Mutating a nanobody against a ubiquitin-like domain

Target, from a ubiquitin-like domain-containing protein of Percomorphaceae: MGKIYQVVVHGLRGEKMMIDLCNTDEQFKSMTVLQLKEKIAERLPETAGEEALRLIFTDKMLDGNSELLTGFGIQHLSVIQMVMKVPGGLTA

Starting nanobody (VHH): QWQLVESGGGLVQAGGSLRLSCTASGFPVSISATGWYRQTAGNEREWVAFIFSSGRILYADSVKGRFTISRDNAKNTVYLQMNSLKPEDTAVYYCAAITLDSDPIRRYWGQGTPVTVSS

Modelled complex:
Amino acid sequence: MGKIYQVVVHGLRGEKMMIDLCNTDEQFKSMTVLQLKEKIAERLPETAGEEALRLIFTDKMLDGNSELLTGFGIQHLSVIQMVMKVPGGLTA
Amino acid sequence: QWQLVESGGGLVQAGGSLRLSCTASGFPVSISATGWYRQTAGNEREWVAFIFSSGRILYADSVKGRFTISRDNAKNTVYLQMNSLKPEDTAVYYCAAITLDSDPIRRYWGQGTPVTVSS
Repeated sequence: MGKIYQVVVHGLRGEKMMIDLCNTDEQFKSMTVLQLKEKIAERLPETAGEEALRLIFTDKMLDGNSELLTGFGIQHLSVIQMVMKVPGGLTA
Repeated sequence: QWQLVESGGGLVQAGGSLRLSCTASGFPVSISATGWYRQTAGNEREWVAFIFSSGRILYADSVKGRFTISRDNAKNTVYLQMNSLKPEDTAVYYCAAITLDSDPIRRYWGQGTPVTVSS
């Protein structure tokens, strides 16, 4: 029984980051992609550089800031991959 | 286009103060993580202070208690108040932003503002 909801984010250089999301099922059910990005961004100052990156869960891009994490099937301890923007092929 | 413009750098005596400004265009600082790095010659940029969209603030240990970061959303500007400056604070200070308002997540850099602290 988890009292804290977490995900694991795999960074661009293979680093694994445990990200604490929230403490209740109700909070988790309402958590958006933007809120996840905000928590991940708190870990990004340590990694200097000009990079464009996207988040992937399984085969799904986590696009759309207002979309709910549960809508993608994200659960406690789900693994999220960071990938670089593909040059010339992606738009915001 | 996305841009960050720093100002406020200069020469100051040890113990003195400076206030750096970073004005963003092309994205709102209110929904980004915006902050400051600094770099001395021959070294990697080191982070100094960041303010996040949530309002949470982080400081590097070397500046905690001396530097204060703040944000003015109406002016789309982030400030770094640097007090009790030491010669080791001498560096080029870069504004940086990590934008979250669209996909992909992007990190932008300003062109830098030099700060020299004389002993």

The site centres on the target helix running from Leu34 to Thr47, the strand from Ala52 to Leu55 and the loop around Asn65. The binder's Tyr37, Trp47, Phe50 and Phe52 gather around target Pro45, its CDR2 faces target Glu38 and Glu42, and its CDR3 lies along both helix and strand. Numbering is sequential along each chain and follows no antibody scheme.

All structures and effects here come from computational prediction, and none has been confirmed by experiment. Each design mutates the incumbent, the best binder so far, and is compared with it. Mutations carry forward only when a design becomes the incumbent.

Design 1 is R56K/L100I. Arg56 in CDR2 forms a salt bridge with target Glu42, and Leu100 in CDR3 rests on target Lys37, Glu38 and Ala41. The pair is predicted to strengthen binding and becomes the incumbent. Lys56 keeps the bridge, Ile100 trades target Ala41 for Leu34, and binder Ile98 and Ser102 gain contacts with target Pro45 and Lys37, respectively. Isoleucine's shape may seat CDR3 better, though either mutation could be responsible.

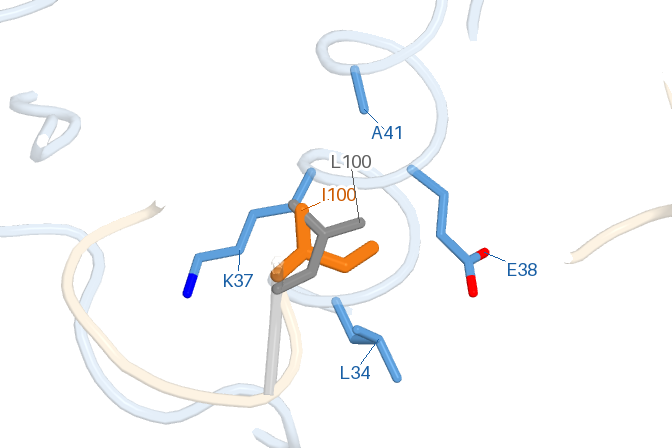
L100I by target Leu34, Lys37, Glu38 and Ala41, with the old side chain gray, the new orange and the target blue. In every panel, a dashed line is a polar contact in that particular model; some don't hold up in repeat predictions, and the text doesn't count them.

Design 2, S102Y/I105V, changes CDR3. Ser102 makes a backbone hydrogen bond to target Lys37, while Ile105 touches target Lys37 and Leu55 and pairs with the Leu53 backbone. The change is predicted to be strongly deleterious. Tyr102 only grazes the target, Val105 loses Leu55, and hydrogen bonds to target Gly64 and Asn65 disappear, suggesting a loosened loop.

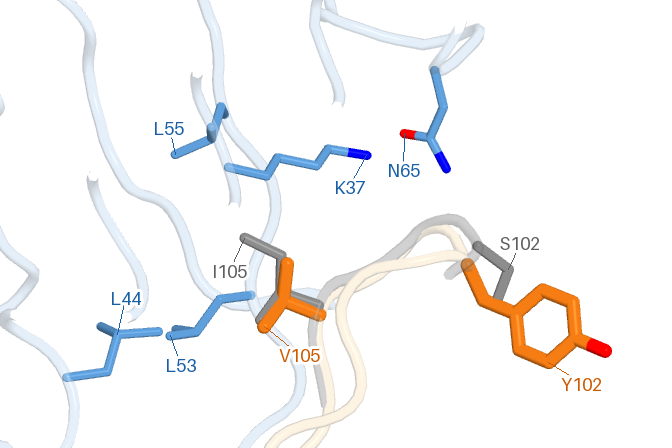
S102Y/I105V near target Lys37, Leu53, Leu55 and Asn65.

Design 3 is F52V/P104E/I105V. Phe52 in CDR2 covers target Glu42 and Pro45, and Pro104 lies beside Ile105 on the target strand, also touching target Lys85. This is predicted to weaken binding greatly. No reliable placement emerges, perhaps because nonpolar contact is removed at helix and strand together.

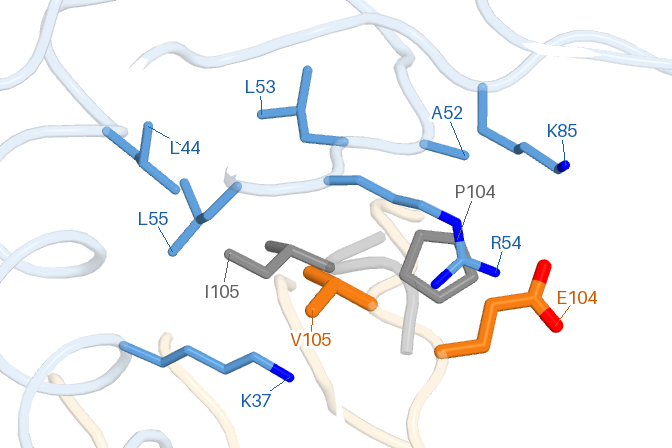
P104E/I105V laid onto the incumbent's pose, by target Lys37, Leu53, Arg54 and Lys85.

Design 4, F52R/L58R/I105L, alters the ring on target Pro45, the isoleucine on target Leu55, and CDR2's Leu58, which just brushes target Glu42. It is predicted to be highly deleterious, and the binding mode is uncertain. Arginine may be a poor substitute for an aromatic face against proline.

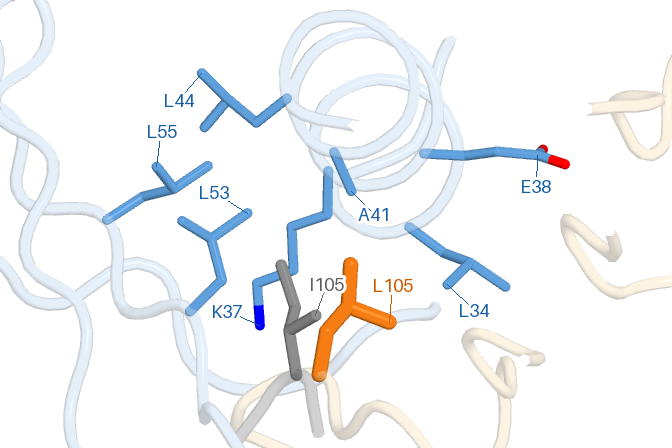
I105L among target Lys37, Ala41, Leu44, Leu53 and Leu55.

Design 5, F52Y/I100L, adds a hydroxyl to the ring over target Glu42 and Pro45 and reverts the isoleucine touching target Leu34. The pair is predicted to weaken binding sharply. Without a dependable complex, contacts cannot explain why such conservative changes cost so much.

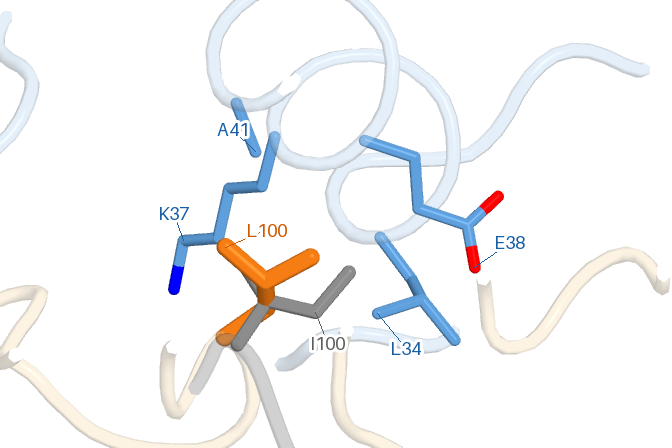
I100L against target Leu34, Lys37, Glu38 and Ala41.

Design 6, F52L/I100L/S102E, changes the same helix contacts plus the serine bonded to target Lys37. The combination is predicted to be strongly deleterious. Glu102 keeps that backbone bond, but binder Leu52 and Ile98 both lose target Pro45, and Leu100 exchanges target Leu34 for Ala41. Poorer burial of the proline is a plausible cause.

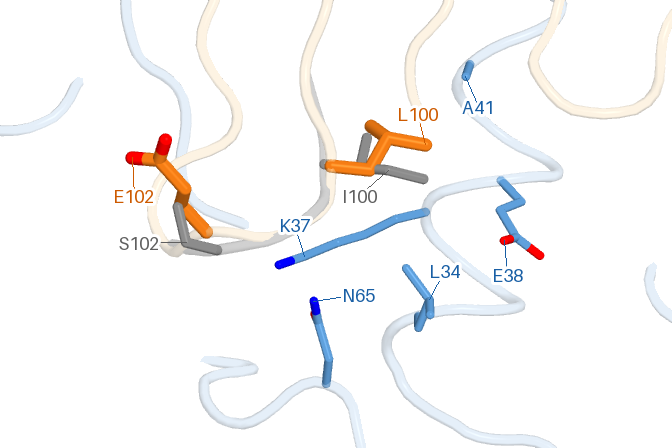
I100L/S102E with target Leu34, Lys37, Ala41 and Asn65.

Design 7, F52N/L58H, puts polar residues where Phe52 covers target Glu42 and Pro45 and Leu58 skims Glu42. It is predicted to weaken binding severely. The nanobody has no settled position, possibly because asparagine cannot supply the ring's broad nonpolar surface.

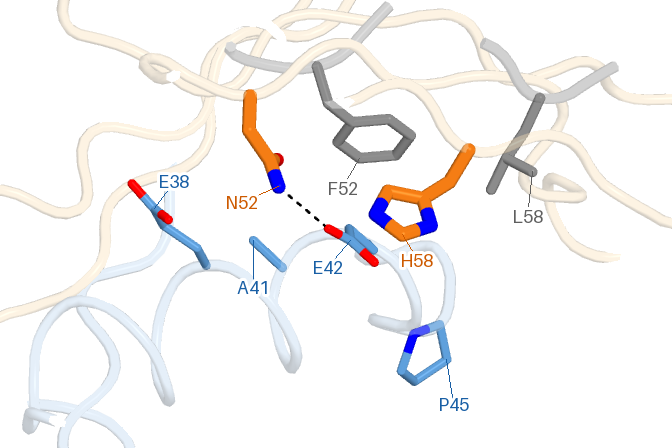
F52N/L58H facing target Glu38, Ala41, Glu42 and Pro45.

Design 8 is L58R/I100L/D101L. Leu58 sits near target Glu42, Ile100 touches the helix, and Asp101 in CDR3 makes a backbone hydrogen bond to target Asn65. The set is predicted to be deleterious. Arg58 gains a salt bridge to target Glu46 and a bond to the Glu42 backbone, but Leu101 loses the Asn65 bond and binder Ile98 leaves target Pro45. The CDR3 losses seem to outweigh the gains.

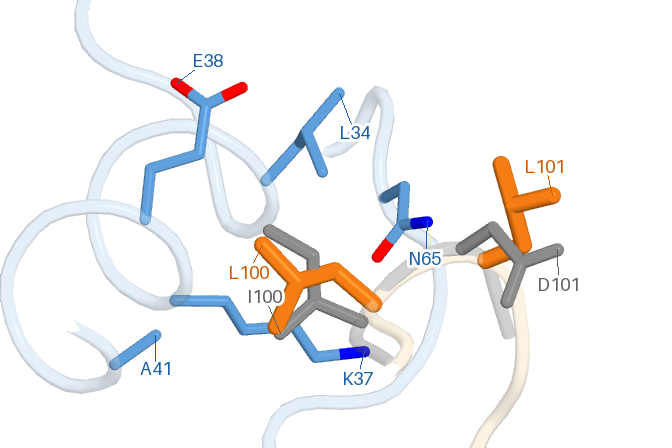
I100L/D101L beside target Leu34, Lys37, Glu38 and Asn65.

Design 9 is R106L/R107K, late in CDR3. Arg106 leans on target Ala52, and Arg107 hydrogen-bonds to target Leu44, Thr47 and Glu51, mostly at their backbones. Replacing them is predicted to weaken binding greatly and leaves the pose unresolved. Lysine keeps the charge but probably cannot reproduce arginine's spread of hydrogen bond donors.

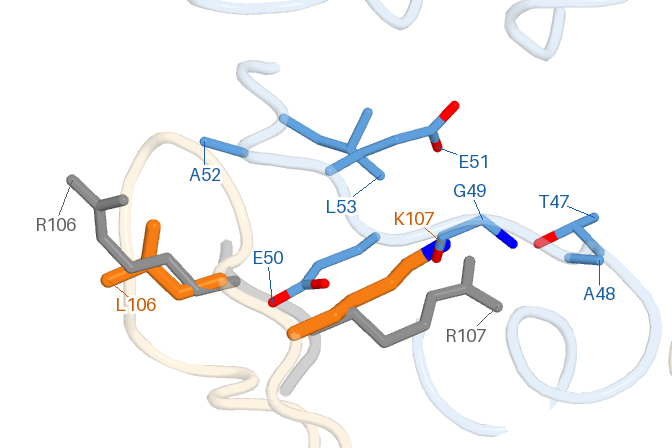
R106L/R107K laid onto the incumbent's pose, along target Thr47 to Leu53.

Design 10 is F52Y/R106N/Y108H. Phe52 contacts target Glu42 and Pro45, Arg106 contacts target Ala52, and Tyr108 in CDR3 has no stable partner. The result is predicted to be strongly deleterious. Tyr52 retains its packing and adds a bond to the Glu42 backbone, Asn106 nearly leaves Ala52, and His108 stays unengaged. These small shifts do not explain so large a loss.

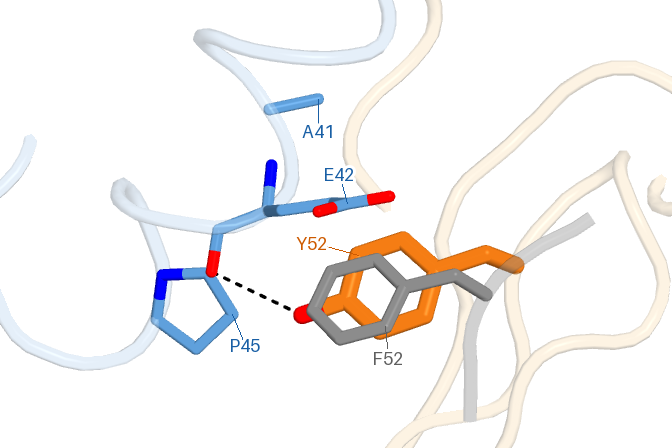
F52Y over target Ala41, Glu42 and Pro45.

Design 11, F52L/D103Y, replaces the ring on target Pro45 and a CDR3 aspartate that bridges to target Lys37, bonds to Gly64 and lies near the like-charged Asp63. It is predicted to weaken binding sharply, with no trustworthy pose. Losing both ring and salt bridge may outweigh any relief from repulsion.

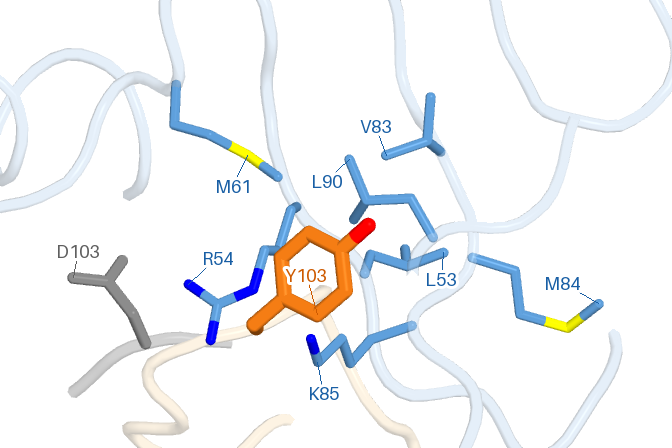
D103Y laid onto the incumbent's pose, near target Arg54, Met61, Val83 and Lys85.

Design 12, S102T/R107L, changes the serine bonded to target Lys37 and the arginine bonded to the end of the target helix. The pair is predicted to be highly deleterious. The complex is poorly defined, plausibly because leucine's side chain offers no hydrogen bonds to the carbonyls there.

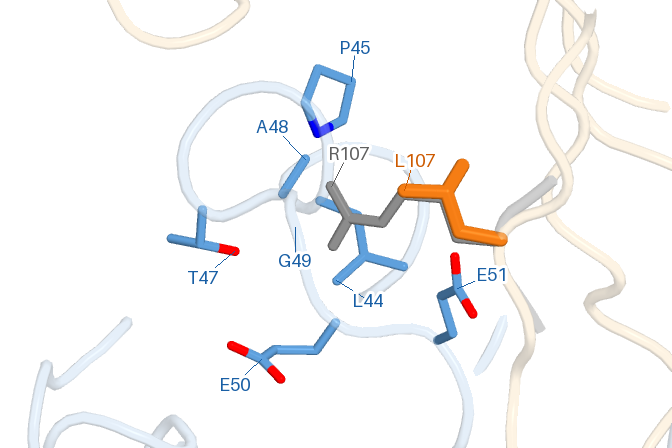
R107L by target Leu44, Pro45, Thr47 and Glu51.

Design 13 is S102E/P104G. Ser102 bonds to target Lys37, and Pro104 touches target Ala52, Leu53, Arg54 and Lys85. This is predicted to be beneficial, and it becomes the incumbent. Gly104 makes little contact, but Glu102 adds hydrogen bonds to target Gly64 and Asn65. Binder Asp103 moves its salt bridge from target Lys37 to Lys85 and gains a backbone bond to Arg54. Since Glu102 lacks these extra bonds in design 6, glycine's flexibility may be what lets the loop resettle.

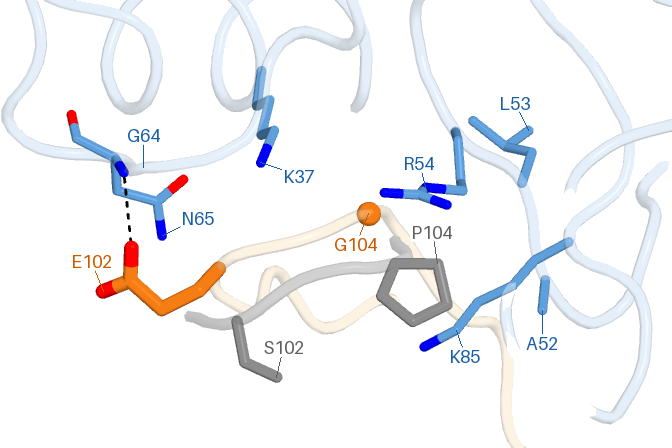
S102E/P104G with target Lys37, Arg54, Gly64, Asn65 and Lys85.

Design 14 is S32W/D101L. Ser32 in CDR1 has no lasting contact, and the Asp101 backbone now bonds to target Lys37 and Asn65. The change is predicted to be neutral, so the incumbent stays. Leu101 keeps those bonds and Trp32 reaches target Glu38, Ala41 and Glu42. However, binder Phe52 and Ile98 lose packing around target Pro45, which may cancel the gain.

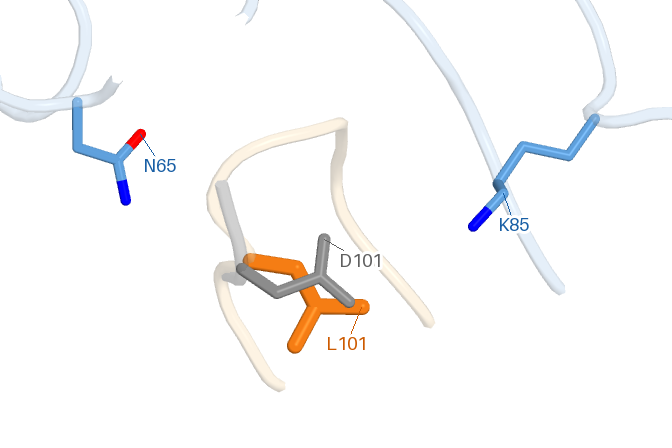
D101L next to target Asn65 and Lys85.

Design 15 is I100F/E102D/D103L. Ile100 lies on the helix, Glu102 bonds to target Lys37, Gly64 and Asn65, and Asp103 engages target Arg54 and Lys85. Together the mutations are predicted to weaken binding. Phe100 adds target Ala41, but Asp102 loses Lys37 and Leu103 touches only target Asp63. The missing polar links are a likely cause.

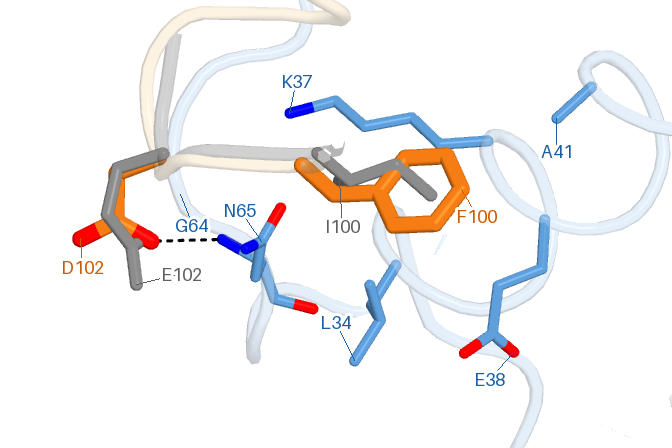
I100F/E102D among target Leu34, Lys37, Ala41, Gly64 and Asn65.

Design 16, F50M/D101R/E102Q, replaces a CDR2 ring on target Pro45 and the acidic residues bonded to target Lys37 and Asn65. It is predicted to be deleterious. The contacts persist and offer no explanation, though a more positive loop may sit less comfortably near target Lys37 and Lys85.

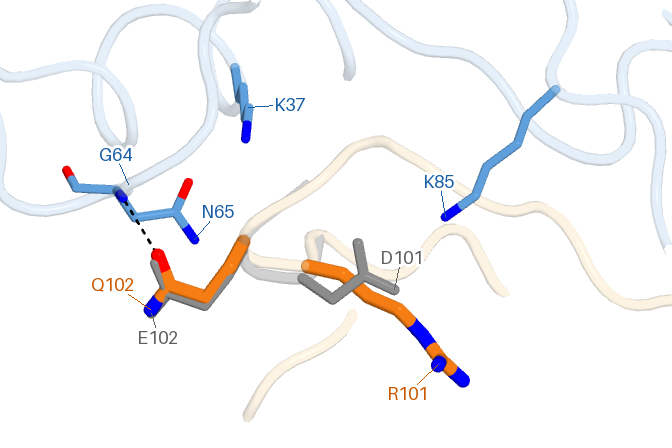
D101R/E102Q near target Lys37, Gly64, Asn65 and Lys85.

Design 17 is I105V/R107N. Ile105 now touches target Lys37, Leu44 and Leu53, while Arg107 bonds to the target backbone at Leu44 and Glu51. Shortening both is predicted to weaken binding greatly. No convincing arrangement results, perhaps because neither side chain reaches its former partners.

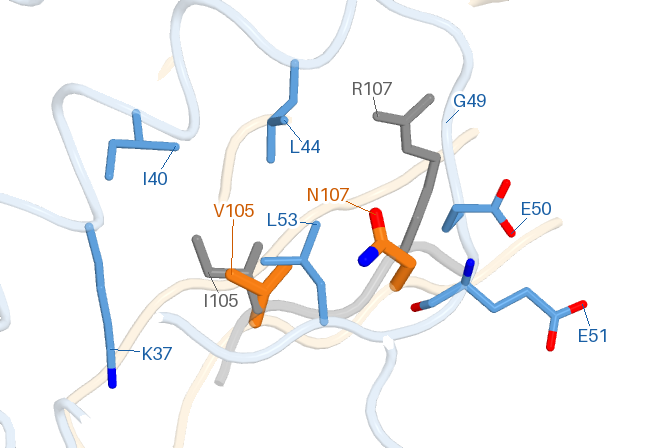
I105V/R107N laid onto the incumbent's pose, by target Lys37, Leu44, Glu51 and Leu53.

Design 18 is L58R/I105Y/Y108H. Leu58 hardly reaches target Glu42, Ile105 sits between the target's helix and strand, and Tyr108 has no steady partner. The set is predicted to strengthen binding and becomes the incumbent. Tyr105 fills a pocket of target Lys37, Ile40, Ala41, Leu44, Leu53 and Leu55, and hydrogen-bonds to the Lys37 backbone. Arg58 again bridges to target Glu46, while binder Asp101 and Asp103 gain bridges to target Lys85 and Arg54, respectively. His108 makes no stable contact, so fuller packing and charge pairing probably account for the gain, though neither is isolated.

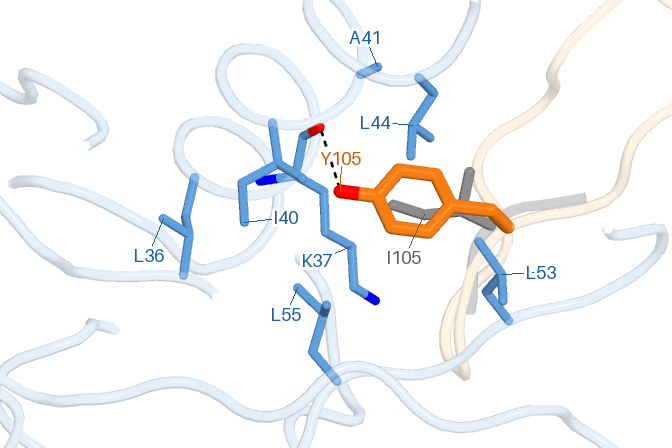
I105Y among target Lys37, Ile40, Ala41, Leu44, Leu53 and Leu55.

Design 19 is D101E/E102W. Asp101 bridges to target Lys85, and Glu102 bonds to target Lys37, Gly64 and Asn65. The pair is predicted to be neutral and is not kept. Glu101 preserves the bridge, while Trp102 trades Asn65 for packing on target Asp63 and Gly64. Its backbone bonds survive, which may explain the tolerance.

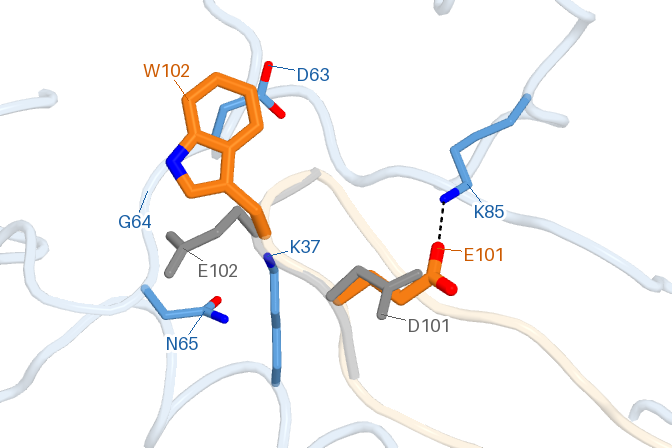
D101E/E102W with target Lys37, Asp63, Gly64, Asn65 and Lys85.

The best overall is design 18, which carries R56K/L58R/L100I/S102E/P104G/I105Y/Y108H and is predicted to bind far more strongly than the starting nanobody.

Final sequence: QWQLVESGGGLVQAGGSLRLSCTASGFPVSISATGWYRQTAGNEREWVAFIFSSGKIRYADSVKGRFTISRDNAKNTVYLQMNSLKPEDTAVYYCAAITIDEDGYRRHWGQGTPVTVSS

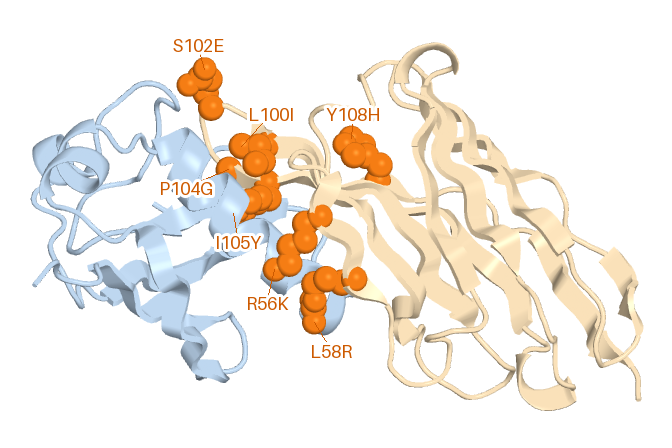
The final complex, with the target pale blue, the binder pale orange and side chains that differ from the start as orange spheres.

For this target, the predictions favor aromatic cover for its Pro45, supplied by binder Tyr37, Trp47, Phe50 and Phe52, although the first two are never varied. Positive side chains at binder positions 56 and 58 suit target Glu42 and Glu46. In CDR3, the predictions favor isoleucine at 100 against the helix, acidic residues at 101 to 103 near the target's basic side chains, and glycine at 104 alongside Glu102. They also favor tyrosine at 105 between helix and strand, and arginine at 107 for the carbonyls at the helix end. Positions 101 and 102 can accept other side chains in some combinations, probably because they act largely through backbone.

The changes to avoid are replacing binder Phe52, Arg106 or Arg107, shrinking position 105, and putting a bulky uncharged residue at 103. Every design with one of these is predicted to weaken binding, although each also carries other mutations, so the individual preferences remain inferences.